# Interface mutations in a nanobody against a PadR family regulator

An arginine set among glutamates distinguishes the binding site on this target, a PadR family transcriptional regulator from Streptomyces. From its strand, the site extends across a loop to a helical surface.

Target sequence: MTLATRAVVTALLARPTDEHYGLEIADAAGLPGGTIYPILIRLERLGWLESRWEDIDPQKEGRPPRRYYRFSEAGAQSATAALNKVDTNRQRRSSFRPQEGSA

Starting nanobody: EVQLVESGGGVVQPGGSLRLSCAASGFTISTHSLYWYRQAAGIERELIASIFTSGFTYYVDSVKGRFTISRDNSENTMYLQMNSLRAEDTGLYYCTAARYHSGRGYYSITMYWGQGTLVTVSS

Here is the predicted structure of the unmutated complex.
């Protein structure tokens, strides 16, 4: 999991039941707006995110519909597990002396 | 008829512990992801802990290692054990239950909220 993907996942897990559109997610993750969509596409392909188009009339609203993303329940679990694995690896790398002995 | 009722809040000194309970009625929690949120004065409500239907847990960094979320499906109740409390933990604590629904091309979440229980950490 890249640093950028970890930032996206962390931002989404802080609001696990909310819908978000891409620019909102990029802002919350501290990422440039143009870098967000490949990450969201990949997470949706994994089944971690679900998405939908906003139901608006673009002429009435004066803008195109947004694409909203949200965790699936299984996706939130998978994302949490992936973050925990990264934290464990960082702890192992930074504590090179034996943790519970020489394993 | 659906209710989530928090209890266990109170006044405690820094370094102290509290155990919050959240009792559900009108539905069974076994099919729900469960969450604790808190709201400090002048701040929007924030997630602090999650426990999924699988039993997997998530904690925000500010409470990780100090708070423990748990669920007891047989008692239809969830808990938040709060240890090493700090002044910044002061706030209203809300429990929530969410059931995810998904279909072709769309999804929704049914969410229930408690009324909140006040935790005050003061010296």
């Amino acid at each position: 999991m890249t640093l950028a993907t970890r930032a996206v996942v962390t931002a989404l897990l802080a609001r696990p039941t909310d819908e978000h559109y891409g620019l909102e997610i990029a802002d919350a993750a501290g990422l440039p707006g143009g870098t967000i969509y490949p990450i969201l596409i990949r997470l949706e392909r994994l089944g971690w995110l679900e998405s939908r188009w906003e139901d608006i009339d673009p002429q009435k609203e004066g803008r195109p519909p947004r694409r909203y993303y949200r965790f699936s329940e299984a996706g939130a679990q998978s994302a949490t597990a992936a973050l925990n694995k990264v934290d464990t690896n960082r702890q192992r790398r930074s504590s090179f002396r034996p943790q519970e002995g020489s394993a | 008829e659906v209710q989530l009722v928090e209890s266990g809040g109170g006044v405690v000194q820094p370094g102290g512990s509290l155990r919050l309970s959240c009792a559900a009625s009108g539905f069974t929690i076994s099919t729900h992801s469960l969450y604790w949120y808190r709201q400090a004065a002048g701040i929007e409500r924030e997630l602090i802990a999650s426990i999924f239907t699988s039993g997997f847990t998530y904690y925000v960094d500010s409470v990780k290692g100090r708070f423990t979320i748990s669920r007891d499906n047989s008692e239809n109740t969830m808990y938040l054990q709060m240890n090493s409390l700090r002044a910044e933990d002061t706030g209203l604590y809300y429990c929530t239950a969410a059931r995810y629904h998904s279909g072709r091309g769309y999804y929704s979440i049914t969410m229930y909220w408690g009324q909140g229980t006040l935790v005050t950490v003061s010296s």

Numbering runs sequentially along each chain, without an antibody scheme. The binder's third complementarity-determining loop (CDR3) faced that arginine, target Arg70, while CDR2 faced the helices. All structures and binding outcomes were computed, and none was tested experimentally. Each trial was compared with the baseline, the best design so far.

## Trial 1: Met111Lys

Met111, in CDR3, lay against target Thr17. The binder bearing lysine was predicted to engage the target about as tightly as the baseline, which was retained. Lysine added a hydrogen bond to Thr17 without evident benefit.

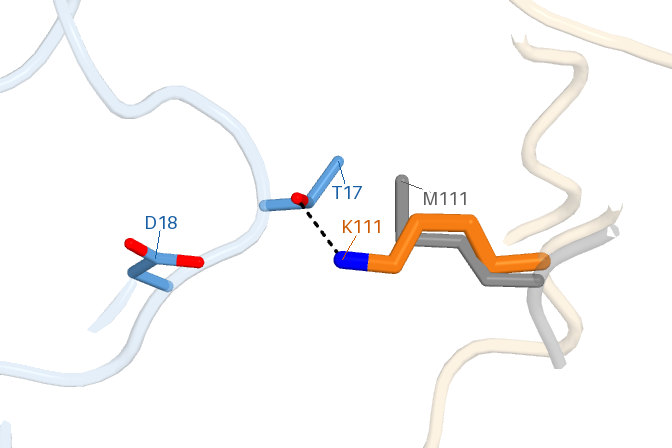
Met111Lys, with the old side chain gray, the new one orange, and target Thr17 and Asp18 blue. The close-ups each come from a single predicted structure, whose polar contacts are dashed; the description keeps to bonds found in a majority of the models.

## Trial 2: Tyr107Ser

Binder Tyr107 hydrogen-bonded to target Glu19 and covered the strand patch formed by Glu50, Ser51, Arg52 and Arg70. With serine, predicted recognition improved greatly, and the mutation was carried forward. Ser107 made backbone hydrogen bonds to target Glu50 and Arg70 and a side-chain bond to Glu50, while binder Tyr106 took over the patch and Glu19. The smaller residue probably let CDR3 settle closer.

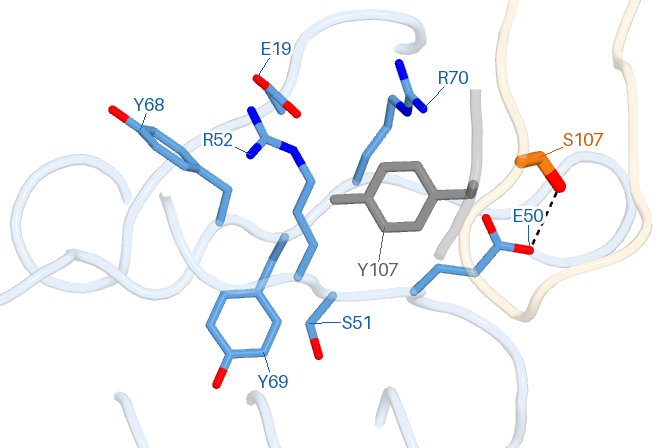
Tyr107Ser beside target Glu19, Glu50, Arg52 and Arg70.

## Trial 3: Ser107Arg

Arginine replaced the serine bonded to target Glu50 and Arg70. This variant was predicted to bind worse. Arg107 gained a salt bridge to target Glu73 but lost the Glu50 bonds, which apparently mattered more.

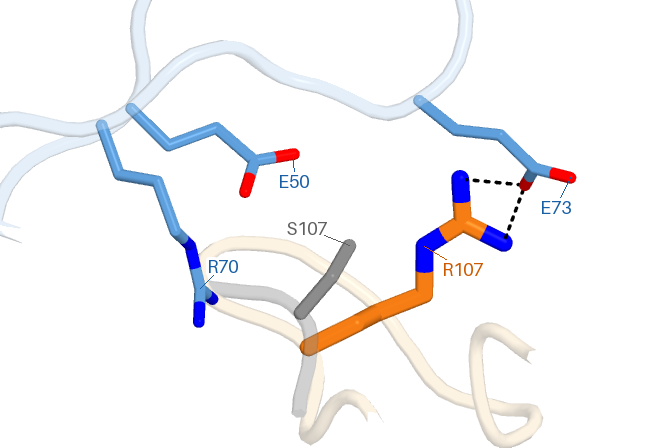
Ser107Arg beside target Glu50, Arg70 and Glu73.

## Trial 4: Thr53Gln

Thr53, in CDR2, hydrogen-bonded to target Gln77. Glutamine gave a predicted binder comparable to the baseline and was not kept. It only grazed target Glu73 and Gln77, suggesting that the bond was dispensable.

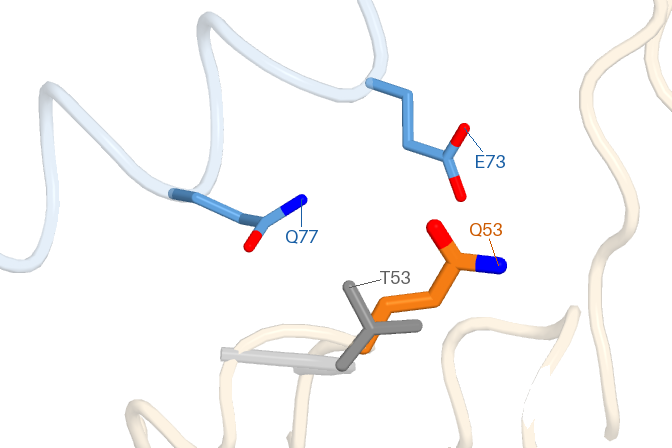
Thr53Gln beside target Glu73 and Gln77.

## Trial 5: Thr53Leu

Leucine next replaced the threonine bonded to target Gln77. This binder was expected to engage about as tightly as the baseline, which stood. Leucine also made little contact, so the position appeared tolerant.

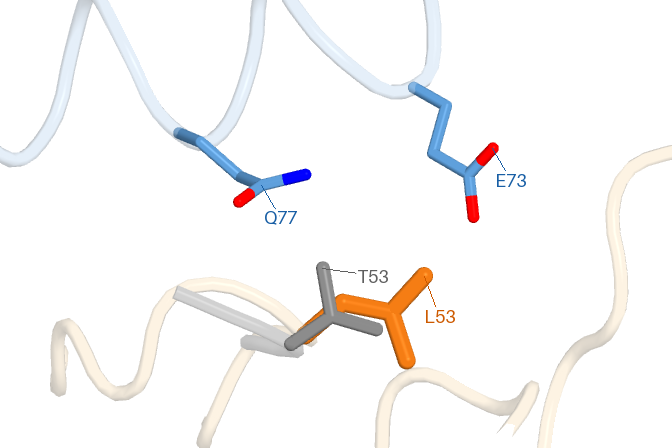
Thr53Leu beside target Glu73 and Gln77.

## Trial 6: Tyr58Val, Ala98Leu, Gly105Arg, Ile109Glu

Binder Tyr58 rested on target Leu13, and Ile109 on target Thr17 and Arg70; Ala98 and Gly105 were peripheral. Predicted recognition was far poorer after mutation. No reliable pose emerged, leaving lost hydrophobic packing only a possible cause.

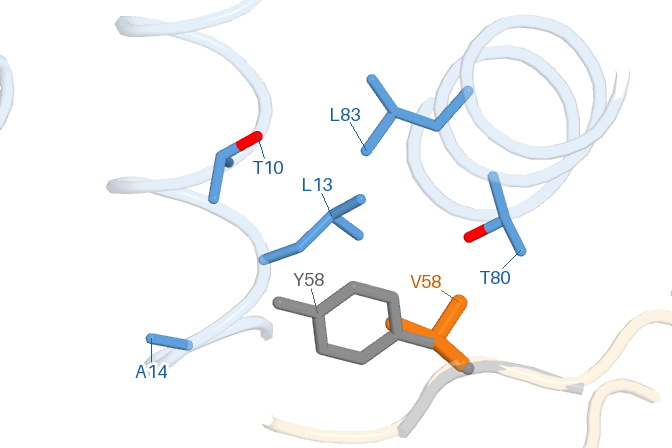
Tyr58Val, laid onto the earlier pose, near target Leu13 and Thr80.

## Trial 7: Ser50Asn, Tyr58Thr, Tyr100Ile, Tyr106Asn

Binder Ser50 skimmed target Pro16, while the three tyrosines met target Leu13, Glu73 and the strand patch, respectively. The variant was predicted to bind far worse. It could not be placed confidently, perhaps because so much aromatic surface was removed.

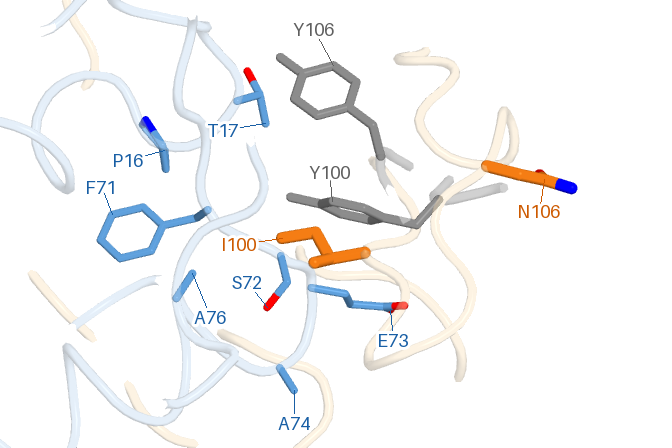
Tyr106Asn and Tyr100Ile, laid onto the earlier pose, with target Pro16, Ser72 and Glu73.

## Trial 8: Phe52Val, Gly55Phe, Thr57Ala, Tyr106Arg

Binder Phe52 contacted target Ala76, Gln77 and Thr80, and Tyr106 covered the strand patch; Gly55 and Thr57 made little or no contact. The mutations gave a far weaker predicted binder. The pose shifted, taking Val52 to target Thr10, Leu13 and Ala14 and leaving Arg106 only a backbone bond to target Arg70. Losing both rings may have unseated the binder.

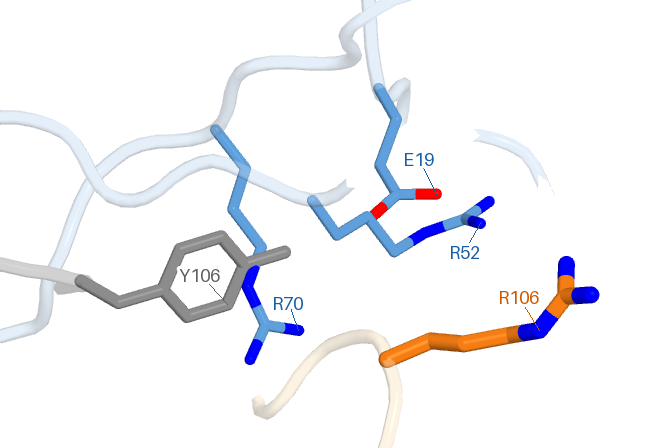
Tyr106Arg near target Glu19, Arg52 and Arg70, with the old binder laid onto the new pose.

## Trial 9: Tyr100Phe, Tyr106Asn, Ser108Gln, Ile109Tyr

Within CDR3, Tyr100 met target Glu73, Tyr106 the strand patch, and Ile109 target Thr17 and Arg70; Ser108 brushed that arginine. The mutant was predicted to engage far less tightly. Without a dependable pose, the cause remained unresolved.

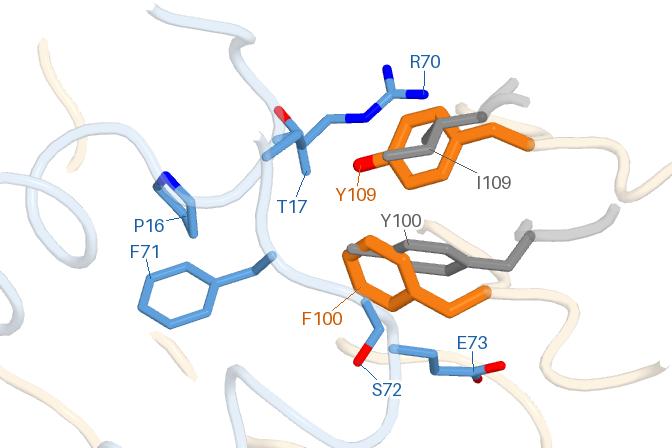
Tyr100Phe and Ile109Tyr, laid onto the earlier pose, near target Thr17, Arg70 and Glu73.

## Trial 10: Gly55Asn, Phe56Asn, Thr57His, Tyr106Glu

Binder Phe56, between the largely unengaged Gly55 and Thr57, lay on target Ala81, and Tyr106 on the strand patch. Modelled recognition by the variant was poorer. Asn56 made only glancing contacts, and Glu106 disengaged, possibly repelled by target Glu19 and Glu50.

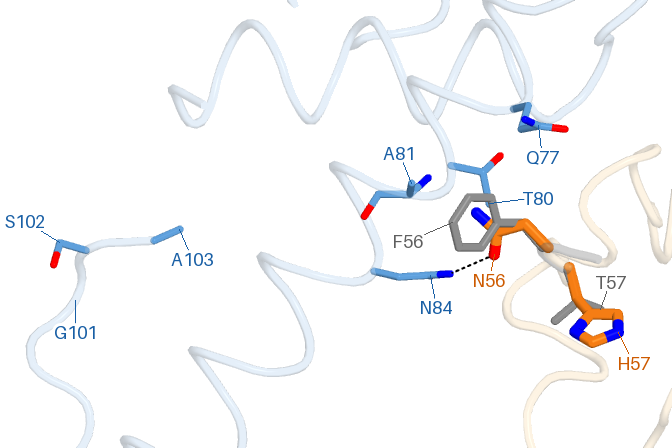
Phe56Asn and Thr57His near target Thr80, Ala81 and Asn84.

## Trial 11: Tyr100His, Tyr106Leu, Ser107Tyr, Met111Phe

Binder Tyr100 and Met111 touched target Glu73 and Thr17, respectively, while Tyr106 and Ser107 held the strand patch. This variant was predicted to bind far worse. No trustworthy pose resulted; restoring tyrosine at 107 plausibly contributed, given trial 2.

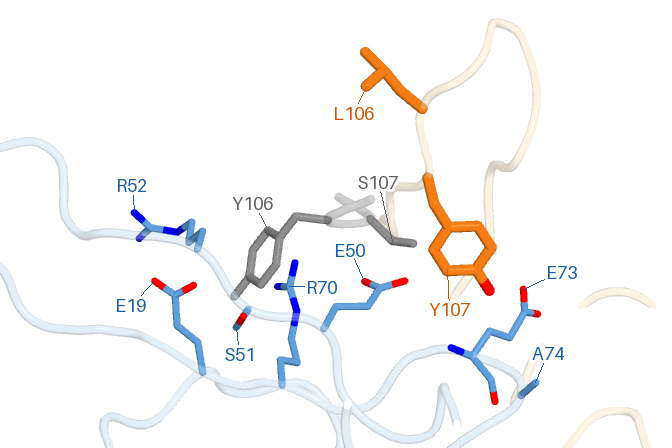
Tyr106Leu and Ser107Tyr, laid onto the earlier pose, near target Glu50, Arg52 and Arg70.

## Trial 12: Ser50Gly, Tyr100Phe, Tyr106Leu, Ser107Ala

The same strand-binding pair was mutated alongside binder Ser50, near target Pro16, and Tyr100, on target Glu73. The result was a far weaker predicted binder. Leu106 still covered the patch, but Ala107 kept only its backbone bonds, and binder Asp61 approached target Asp87. The missing hydroxyl at 107 and like-charge repulsion may both have contributed.

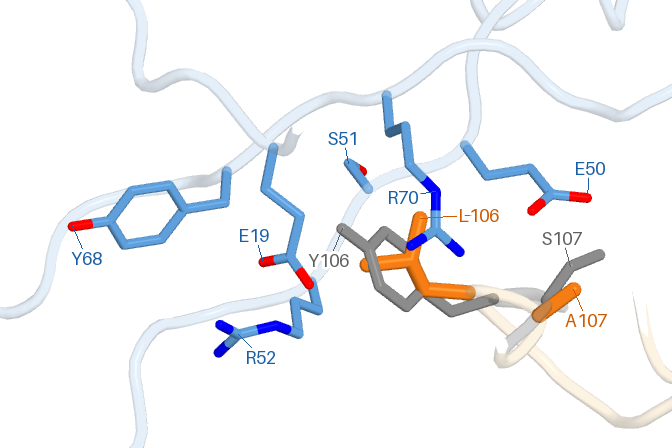
Tyr106Leu and Ser107Ala beside target Glu19, Glu50 and Arg70.

## Trial 13: Ser54Asn

Ser54, in CDR2, made backbone and side-chain hydrogen bonds to target Gln77. The binder bearing asparagine was predicted to engage more tightly and became the baseline. Asn54 simply rested against Gln77, so the contacts did not explain the gain.

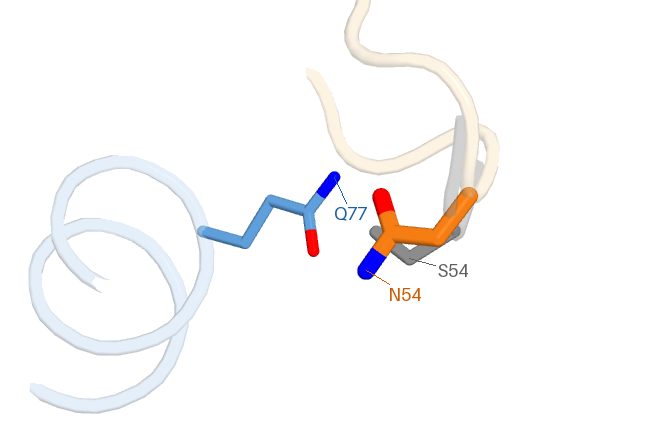
Ser54Asn beside target Gln77.

## Trial 14: Phe52Tyr

Binder Phe52 sat against target Ala76, Gln77 and Thr80. With tyrosine, predicted recognition was poorer than in the baseline. The contacts were unchanged and offered no explanation.

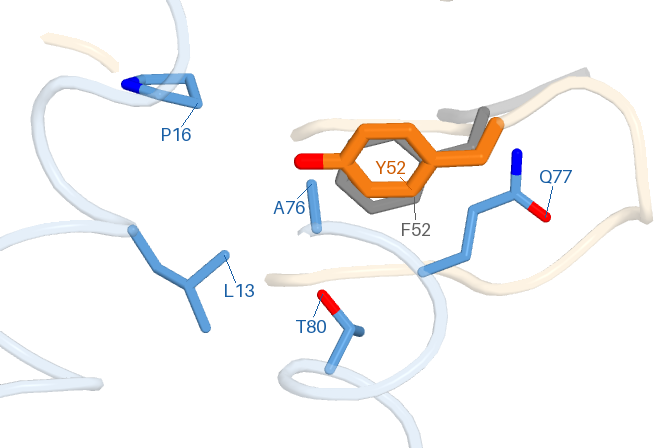
Phe52Tyr beside target Ala76, Gln77 and Thr80.

## Trial 15: Phe52Tyr, Phe56Ile, Tyr106Leu, Met111Lys

The two binder phenylalanines lined the target helix from Ala76 to Ala81, Tyr106 covered the strand patch, and Met111 touched target Thr17. This variant was predicted to bind better, and all four mutations were kept. Tyr52 now hydrogen-bonded to target Thr80, against which binder Ile56 and Tyr58 also packed. Leu106 covered the patch, and Lys111 bonded to target Thr17. Since Phe52Tyr alone was unfavorable, its effect probably depended on its neighbors, but no single mutation could be credited.

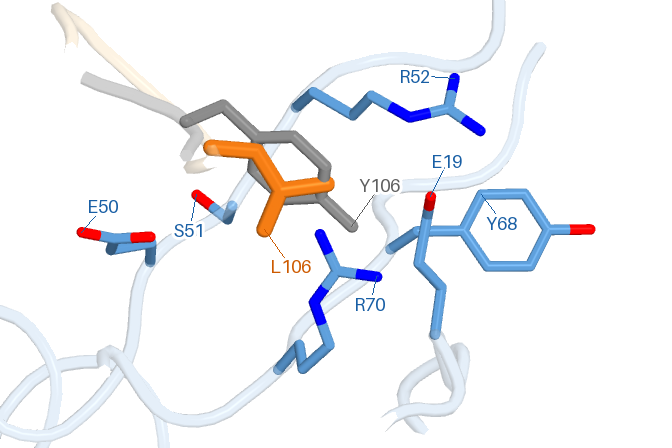
Tyr106Leu beside target Glu19, Glu50, Arg52 and Arg70.

## Trial 16: Tyr35Leu, Ala98His, Leu106Gln, Lys111His

Binder Tyr35 (CDR1), Lys111 and, marginally, Ala98 contacted target Thr17, while Leu106 occupied the strand patch. The mutations produced a far weaker predicted binder. Packing on Thr17 persisted, but Gln106 scarcely reached target Arg52 and binder Ser107 lost its hydrogen bonds, suggesting that CDR3 had lifted from the strands.

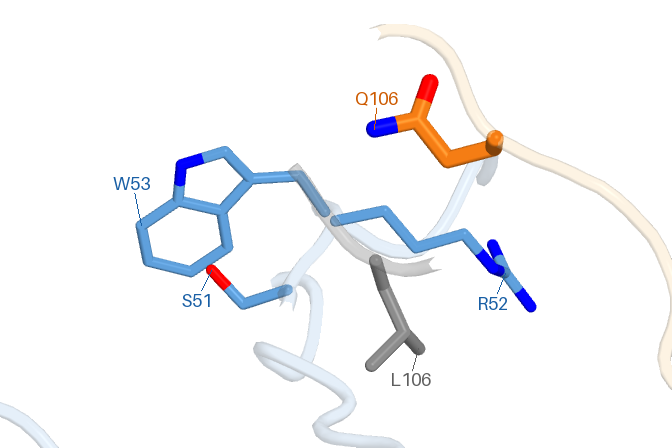
Leu106Gln near target Ser51, Arg52 and Trp53, with the old binder laid onto the new pose.

## Trial 17: Asn54Glu, Thr57Pro, Leu106Tyr, Ile109Val

Binder Asn54 touched target Gln77, Thr57 made a backbone bond to target Asn84, Leu106 covered the patch, and Ile109 met target Thr17 and Arg70. The mutant was predicted to engage less tightly. Tyr106 regained its bond to target Glu19 and packing largely persisted, but Pro57 lost the Asn84 bond. Proline's constrained backbone may have contributed.

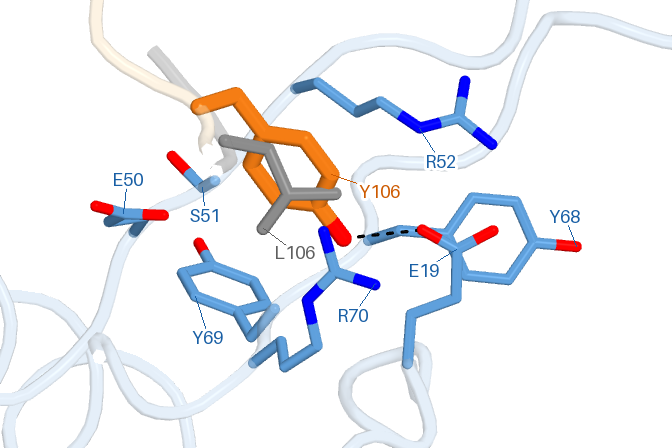
Leu106Tyr beside target Glu19, Glu50, Arg52 and Arg70.

## The design and its interface

The best design came from trial 15 and carried Phe52Tyr, Ser54Asn, Phe56Ile, Tyr106Leu, Tyr107Ser and Met111Lys. It was predicted to bind far better than the start, through a confidently modelled interface.

Final sequence: EVQLVESGGGVVQPGGSLRLSCAASGFTISTHSLYWYRQAAGIERELIASIYTNGITYYVDSVKGRFTISRDNSENTMYLQMNSLRAEDTGLYYCTAARYHSGRGLSSITKYWGQGTLVTVSS

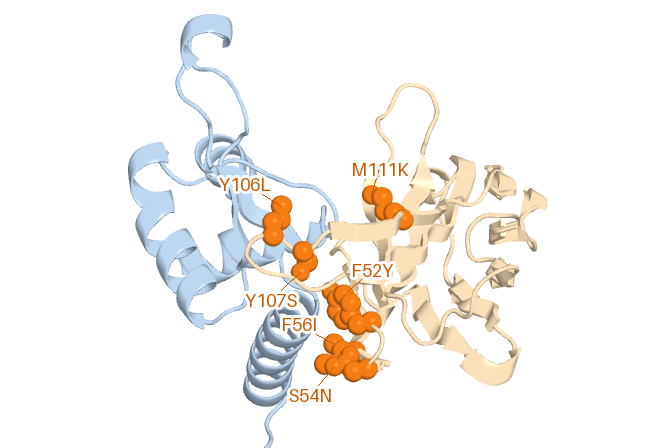
The final complex, with the target pale blue, the binder pale orange and side chains differing from the start as orange spheres.

The predictions favored a binder holding both ends of the site. On the target's strands, they favored leucine or tyrosine at binder position 106, serine at 107 bonding to target Glu50 and Arg70, and isoleucine at 109. On the helices, they favored binder Tyr52, Ile56 and Tyr58 together around target Thr80, with Asn54 against target Gln77. Binder Tyr35 and Tyr100 supported the middle, while positions 53 and 111 tolerated some variation. The predictions disfavored bulky side chains at 107 and, on the evidence of combined mutations only, strongly polar or charged residues at 106 and the removal of several packing side chains at once.